Researcher: The nanobody covers a patch of helices and loops on an HTH cro/C1-type domain-containing protein from Advenella.

The target reads: MIEDQKMRVAKLKDLIGEQSIAAFCRKFEKIDPNYISQILNGHRSFGEKAARTMEEKLGLPPGWFDRRSDYVWPFTSITYQEYLRLEAADQHEIETLLGLKALKIRVSKNN

The starting binder reads: QVQLVESGGGLVQAGGSLTLSCVASGRTSSIQTMGWFRQAPGKEREFVAAIMPKFDKTNYADSVKGRFTISRDDAKNTVYLQMNSLKPEETAVYYCAANGAFYISTSAERYPYWGQGTQVTVSS

What does that surface offer?

Modeller: The target presents hydrophobic side chains, including Leu15, Phe24, Phe28, Leu60 and Trp64, bordered by charged Asp14 and Lys27. The binder meets them with its CDR2 and CDR3 loops. Numbering is sequential along each chain, without an antibody scheme. All structures and binding effects here are computed and would need experimental confirmation. Each step is compared with the baseline, the best design so far.

Researcher: The binder's Phe55, in CDR2, rests against the target's Leu15, Phe24, Phe28, Leu58 and Leu60, with a backbone hydrogen bond to Gln19. Is tryptophan in place of Phe55 predicted to weaken binding?

Modeller: Yes, predicted binding is much weaker. No reliable pose emerges, so contacts cannot explain why the larger ring fares badly in this sequence.

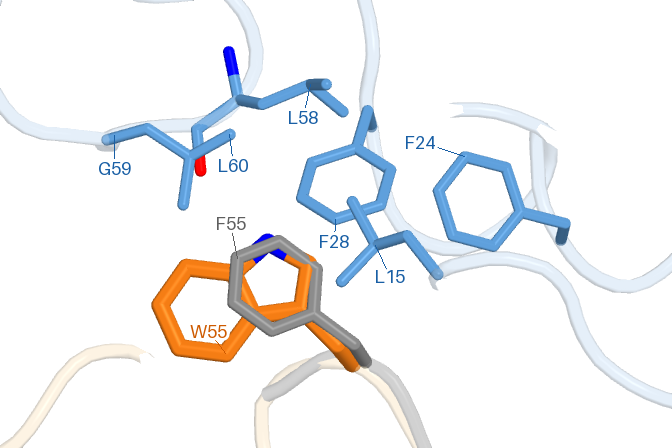
Tryptophan in place of Phe55, overlaid on the baseline pose near Leu15, Phe24 and Phe28, with the old side chain gray, the new orange and target residues blue. Here and below, any dashes link polar atoms that lie close in one sampled model; the text counts only contacts that most of the models share.

Researcher: Lys57, also in CDR2, touches the target's Asp14 and Leu15, forming a salt bridge with Asp14 and a hydrogen bond to its backbone. I can only afford improvements. Does tyrosine in place of Lys57 qualify?

Modeller: It doesn't; predicted binding goes down. The placement is uncertain, but a rigid ring may fit this polar edge poorly.

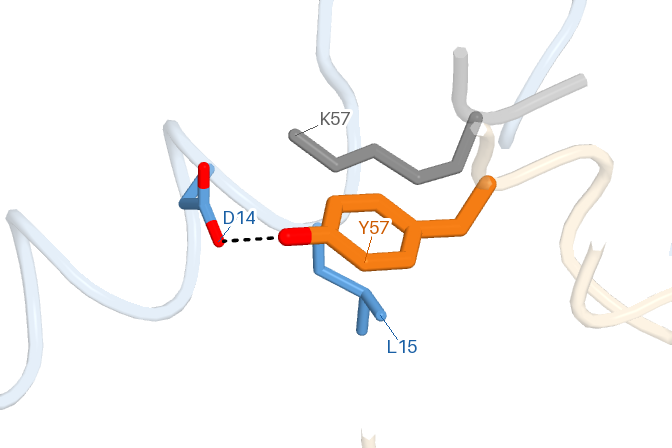
Tyrosine in place of Lys57, beside the target's Asp14 and Leu15.

Researcher: In CDR3, Phe102 lies against the target's Leu60, Pro61 and Trp64, with a backbone hydrogen bond to Trp64, while Tyr103 touches Val72. Would tryptophan in place of Phe102, with leucine in place of Tyr103, help or hurt?

Modeller: Hurt, badly, in the prediction. There is no dependable pose, and either change of shape could be responsible.

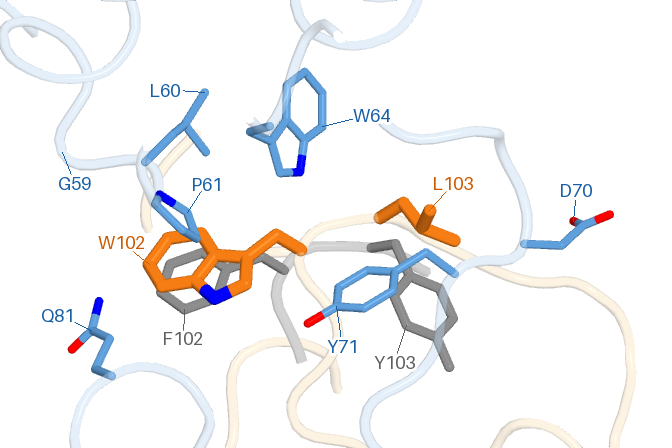
Tryptophan in place of Phe102 and leucine in place of Tyr103, near the target's Pro61, Trp64 and Tyr71.

Researcher: Should I expect tryptophan in place of Tyr103 alone, at that contact with the target's Val72, to leave binding intact?

Modeller: Expect a large change for the worse. With no trustworthy pose, I can only infer that aromatic character is not enough here.

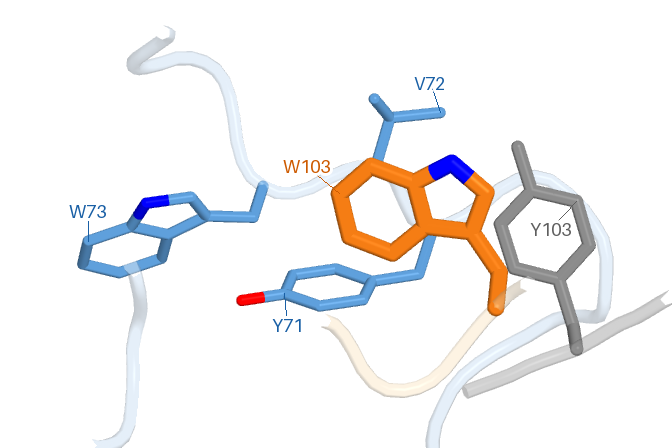
Tryptophan in place of Tyr103, near the target's Tyr71, Val72 and Trp73.

Researcher: In CDR2, Lys54 leans on the target's Phe28. Asp56 touches and forms a salt bridge with the target's Lys27, and its backbone hydrogen-bonds to Gln19. Should I prioritize isoleucine in place of Lys54 with leucine in place of Asp56?

Modeller: No, predicted binding falls steeply, and the binder finds no clear placement. Leucine cannot make that salt bridge, but removing two charges together obscures the cause.

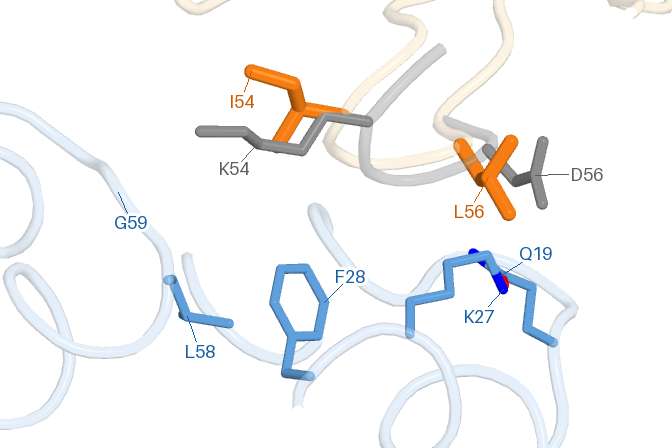
Isoleucine in place of Lys54 and leucine in place of Asp56, overlaid near the target's Gln19, Lys27 and Phe28.

Researcher: Is phenylalanine in place of Lys54, next to the target's Phe28, expected to make a weaker binder?

Modeller: Yes, far weaker by prediction. Two rings could in principle stack, but no credible pose supports that. The position may prefer a flexible, positive side chain.

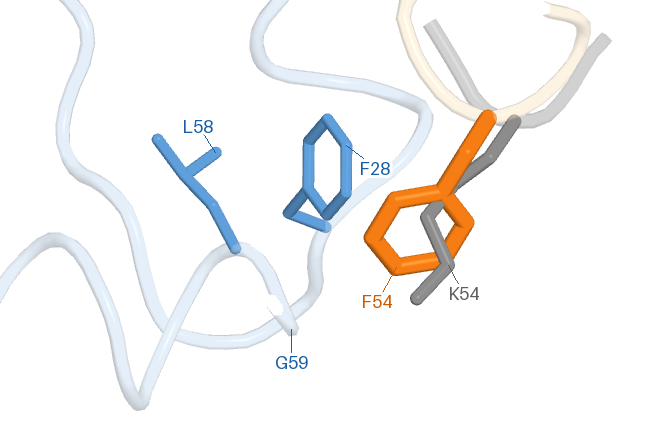
Phenylalanine in place of Lys54, overlaid near the target's Phe28, Leu58 and Gly59.

Researcher: Asp56 and Lys57 pair with the target's Lys27 and Asp14, respectively. Does tryptophan in place of Asp56, with aspartate in place of Lys57, earn a share of my budget?

Modeller: It doesn't; computed binding drops sharply, leaving the pose unresolved. Both salt bridges become impossible, and the new aspartate may repel the target's Asp14.

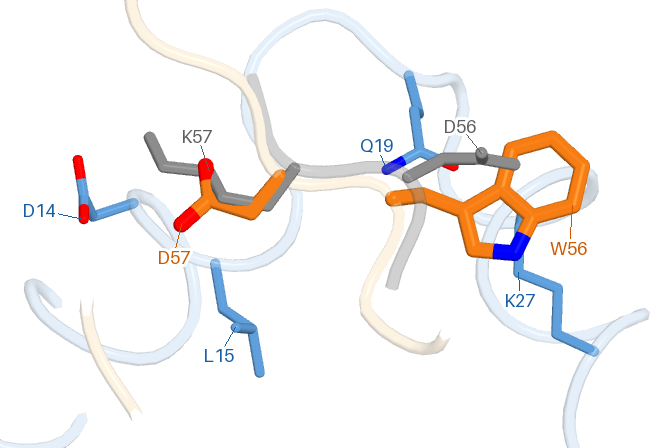
Tryptophan in place of Asp56 and aspartate in place of Lys57, overlaid near the target's Asp14 and Lys27.

Researcher: Phe55 sits in the target's hydrophobic cluster, and Lys57 reaches its Asp14. Would glycine in place of Phe55, with leucine in place of Lys57, help or hurt?

Modeller: Hurt, heavily, according to the prediction, with no convincing pose. Glycine would leave the cluster uncovered and loosen the loop, though leucine may contribute too.

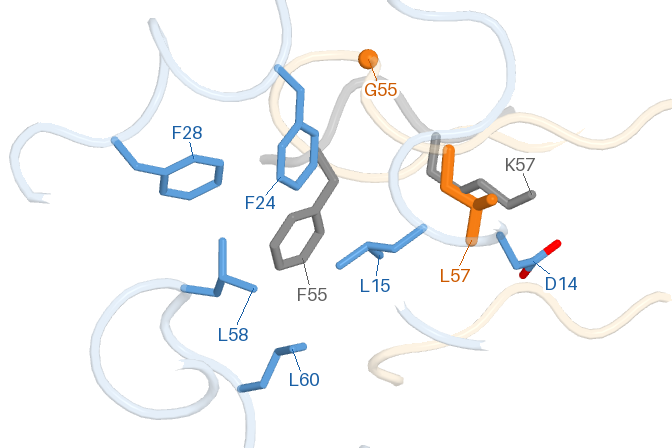
Glycine in place of Phe55 and leucine in place of Lys57, overlaid near the target's Asp14, Leu15 and Phe24.

Researcher: Would valine in place of Phe102, against the target's Leu60, Pro61 and Trp64, preserve binding or change it?

Modeller: Change it, much for the worse, as modelled. The pose is uncertain, but short, branched valine probably cannot cover the surface a flat ring does.

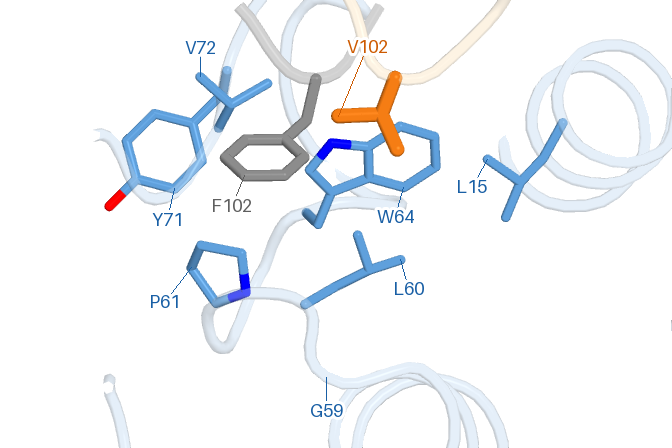
Valine in place of Phe102, near the target's Leu60, Pro61 and Trp64.

Researcher: Should I prioritize asparagine in place of Asp56, the partner of the target's Lys27, with tyrosine in place of Phe102, beside its Trp64?

Modeller: No, predicted binding falls a long way, without a reliable pose. Both substitutions roughly preserve shape, so the lost negative charge is a suspect, though this step cannot separate them.

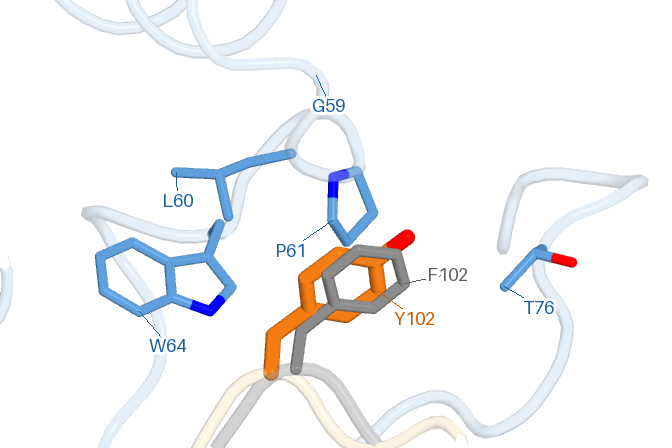
Tyrosine in place of Phe102, near the target's Leu60, Pro61 and Trp64.

Researcher: Lys54 touches the target's Phe28, and Phe102 its Pro61 region. Does glutamate in place of Lys54, with methionine in place of Phe102, weaken modelled binding?

Modeller: Yes, greatly, in the prediction. No placement is dependable, and the reversed charge, the missing ring or both could be responsible.

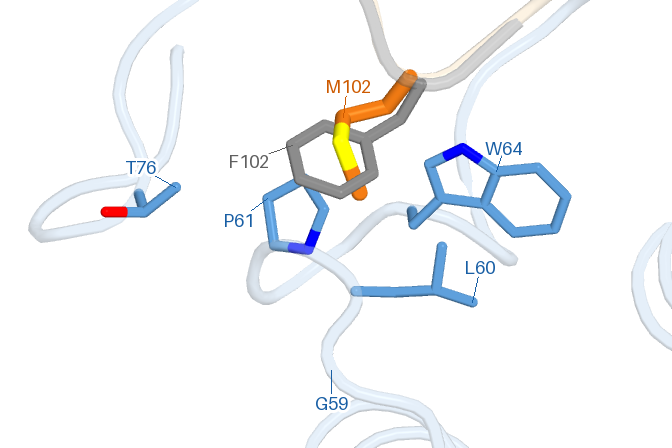
Methionine in place of Phe102, overlaid near the target's Leu60, Pro61 and Trp64.

Researcher: Lys57 meets the target's Asp14 and Leu15, and Phe102 its Leu60, Pro61 and Trp64. Does threonine in place of Lys57, with tyrosine in place of Phe102, qualify for my budget?

Modeller: It qualifies; predicted binding goes up, and both substitutions enter the baseline. Thr57 gives up the salt bridge, instead touching the target's Leu15 and hydrogen-bonding to its backbone. Tyr102 keeps the old ring's contacts. A short polar residue may let CDR2 settle closer, but neither substitution can take sole credit.

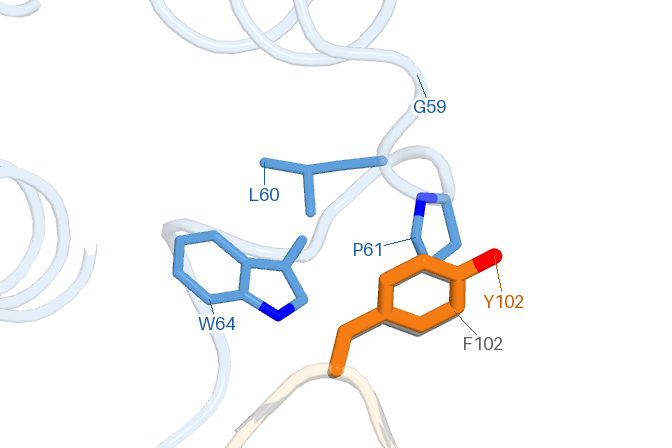
Tyrosine in place of Phe102, near the target's Leu60, Pro61 and Trp64, with the old binder overlaid on the new pose.

Researcher: Met52 in CDR2 only grazes the target's Leu15. Would alanine in place of Met52 help or hurt?

Modeller: It is predicted to hurt severely, and no clear pose remains. So light a contact doesn't explain that; methionine may support the loop's shape.

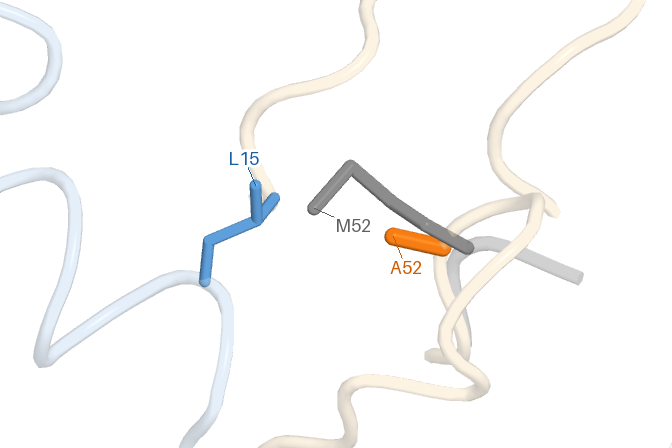
Alanine in place of Met52, overlaid near the target's Leu15.

Researcher: Phe55 still occupies the cluster around the target's Leu15, Phe24 and Phe28. On this baseline, should I expect tryptophan in place of Phe55 to leave binding intact or change it?

Modeller: Change it, for the better, by prediction, so Trp55 is carried forward. It packs against the target's Leu15, Phe24, Phe28 and Leu60 and keeps the backbone bond to Gln19. Packing on Leu58 gives way to a hydrogen bond with its backbone, which the indole NH can donate. The binder's Lys54 loses a hydrogen bond to the target's Gly59 backbone. This same substitution fares badly in the starting sequence, so its benefit apparently depends on Thr57, Tyr102 or both.

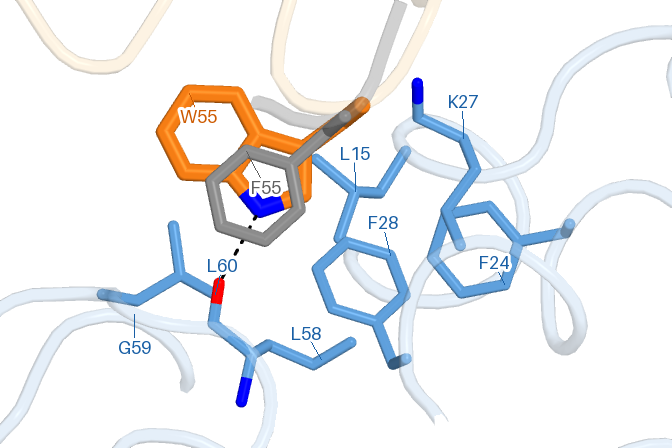
Tryptophan in place of Phe55, among the target's Leu15, Phe24, Phe28 and Leu58.

Researcher: Trp55 and Thr57 now bond to the target's backbone at Leu58 and Leu15. Should I prioritize phenylalanine in place of Trp55 with arginine in place of Thr57?

Modeller: No, computed binding falls sharply. Phe55 resumes its earlier contacts. Arg57 touches the target's Leu15 and Gly17, forms a salt bridge with Asp14 and bonds to its backbone, while Lys54 regains its bond to Gly59. These gains seemingly cannot replace the bonds to Leu58 and Leu15.

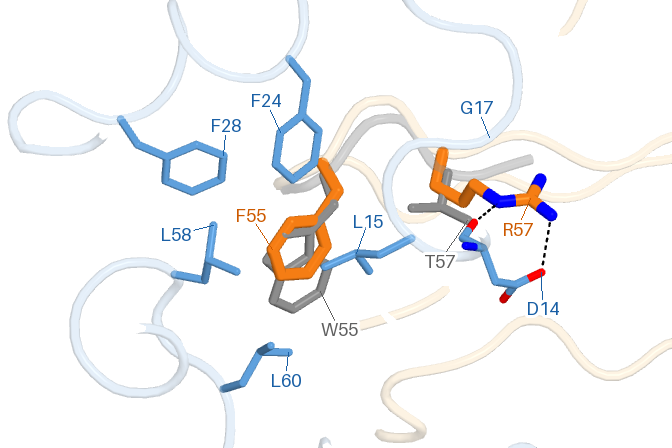
Phenylalanine in place of Trp55 and arginine in place of Thr57, near the target's Asp14, Leu15 and Leu58.

Researcher: Lys54 now just brushes the target's Lys27, Phe28, Leu58 and Gly59, while Trp55 fills the cluster. Is asparagine in place of Lys54, with methionine in place of Trp55, expected to weaken binding?

Modeller: Yes, predicted binding is far weaker, with no credible pose. Methionine lacks the broad ring and its hydrogen-bond donor, though the lost charge may also matter.

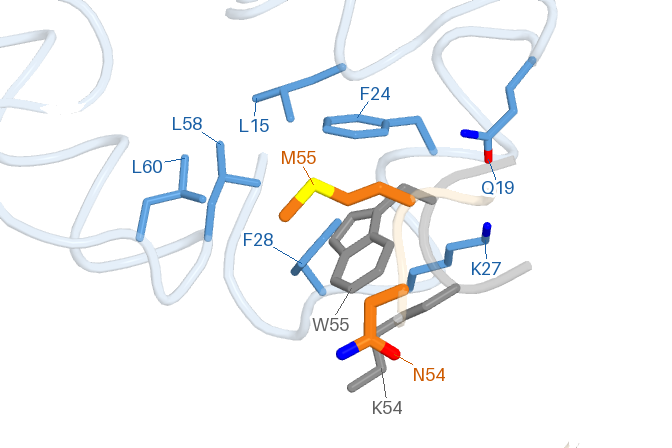
Asparagine in place of Lys54 and methionine in place of Trp55, near the target's Phe24, Phe28 and Leu58.

Researcher: Does arginine in place of Lys54 alone, at that lightly touching position, merit my budget?

Modeller: It doesn't; predicted binding is about flat, so lysine stays. Arg54 hydrogen-bonds to the target's Gly59 backbone without evident benefit. Keeping a long, positive side chain may be why it is tolerated.

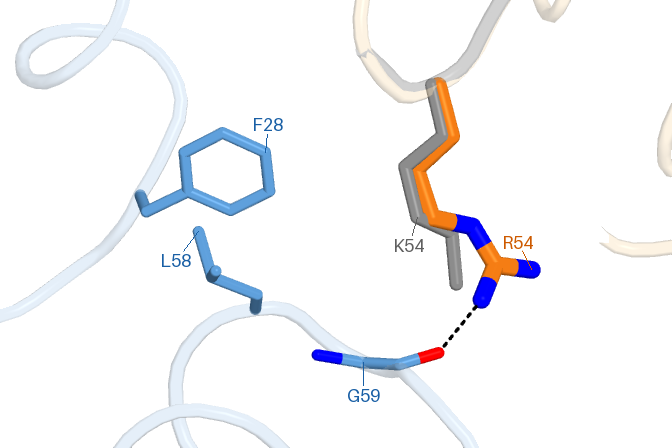
Arginine in place of Lys54, near the target's Phe28, Leu58 and Gly59, with the old binder overlaid on the new pose.

Researcher: Tyr103 now rests on the target's Ser69. Would phenylalanine in place of Tyr103 help or hurt?

Modeller: Hurt, considerably, as modelled. The binder shifts: Phe103 meets the target's Tyr71, Val72, Trp73 and Tyr80, and the binder's Lys65 gains a salt bridge with the target's Glu18. Without its hydroxyl, the ring may seek more hydrophobic surroundings at the expense of the overall fit.

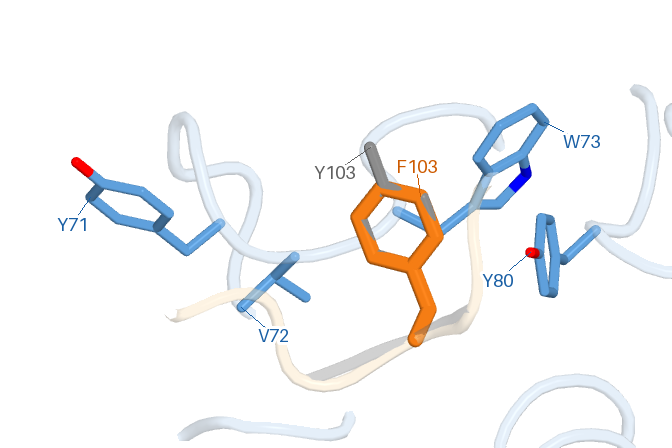
Phenylalanine in place of Tyr103, near the target's Tyr71, Val72, Trp73 and Tyr80, with the old binder overlaid on the new pose.

Researcher: Lys54 skims the target around Phe28, and Arg110 in CDR3 lies against its Val72. Would tyrosine in place of Lys54, with serine in place of Arg110, leave binding intact?

Modeller: No, the prediction is much worse and gives no dependable pose. The ring echoes phenylalanine's poor showing at position 54, but serine's shorter reach could matter too.

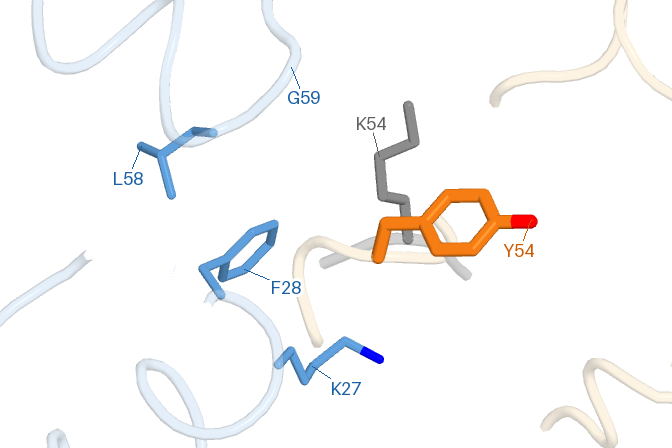
Tyrosine in place of Lys54, overlaid near the target's Lys27, Phe28 and Leu58.

Researcher: Which design comes out best overall?

Modeller: The one carrying Trp55, Thr57 and Tyr102. Its predicted binding is far better than the starting binder's, with moderate confidence in the interface.

Its sequence is: QVQLVESGGGLVQAGGSLTLSCVASGRTSSIQTMGWFRQAPGKEREFVAAIMPKWDTTNYADSVKGRFTISRDDAKNTVYLQMNSLKPEETAVYYCAANGAYYISTSAERYPYWGQGTQVTVSS

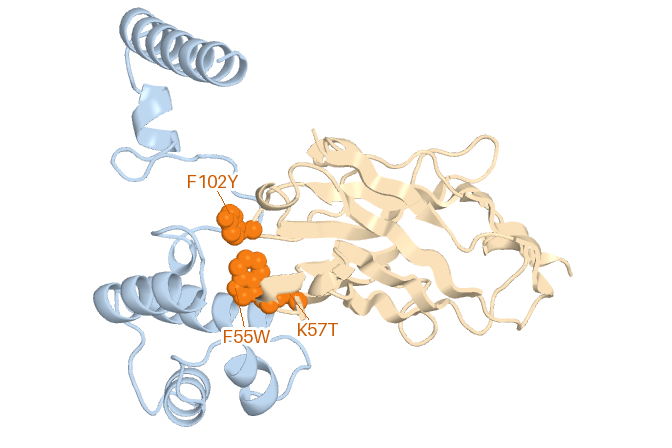
The final complex, with the target pale blue, the binder pale orange and side chains that differ from the start as orange spheres.

Researcher: What does this target want from a binder?

Modeller: The predictions favor two aromatic anchors: Tyr102 against the target's Pro61 and Trp64, and Trp55 in the cluster around its Phe24 and Phe28, provided Thr57 and Tyr102 accompany it. Between the binder's Thr57 and the target's Leu15 they favor a short-range backbone hydrogen bond, and the salt bridge to Asp14 appears dispensable. Asp56 facing the target's Lys27 looks worth keeping, although it is never changed alone. The binder's framework Arg72 also lies near that lysine, a possible repulsion that remains untested.

The predictions also favor retaining Met52, Tyr103 and lysine or arginine at binder position 54. They argue against rings at 54 or 57, against shrinking either anchor, and against assuming that an extra contact will raise predicted binding.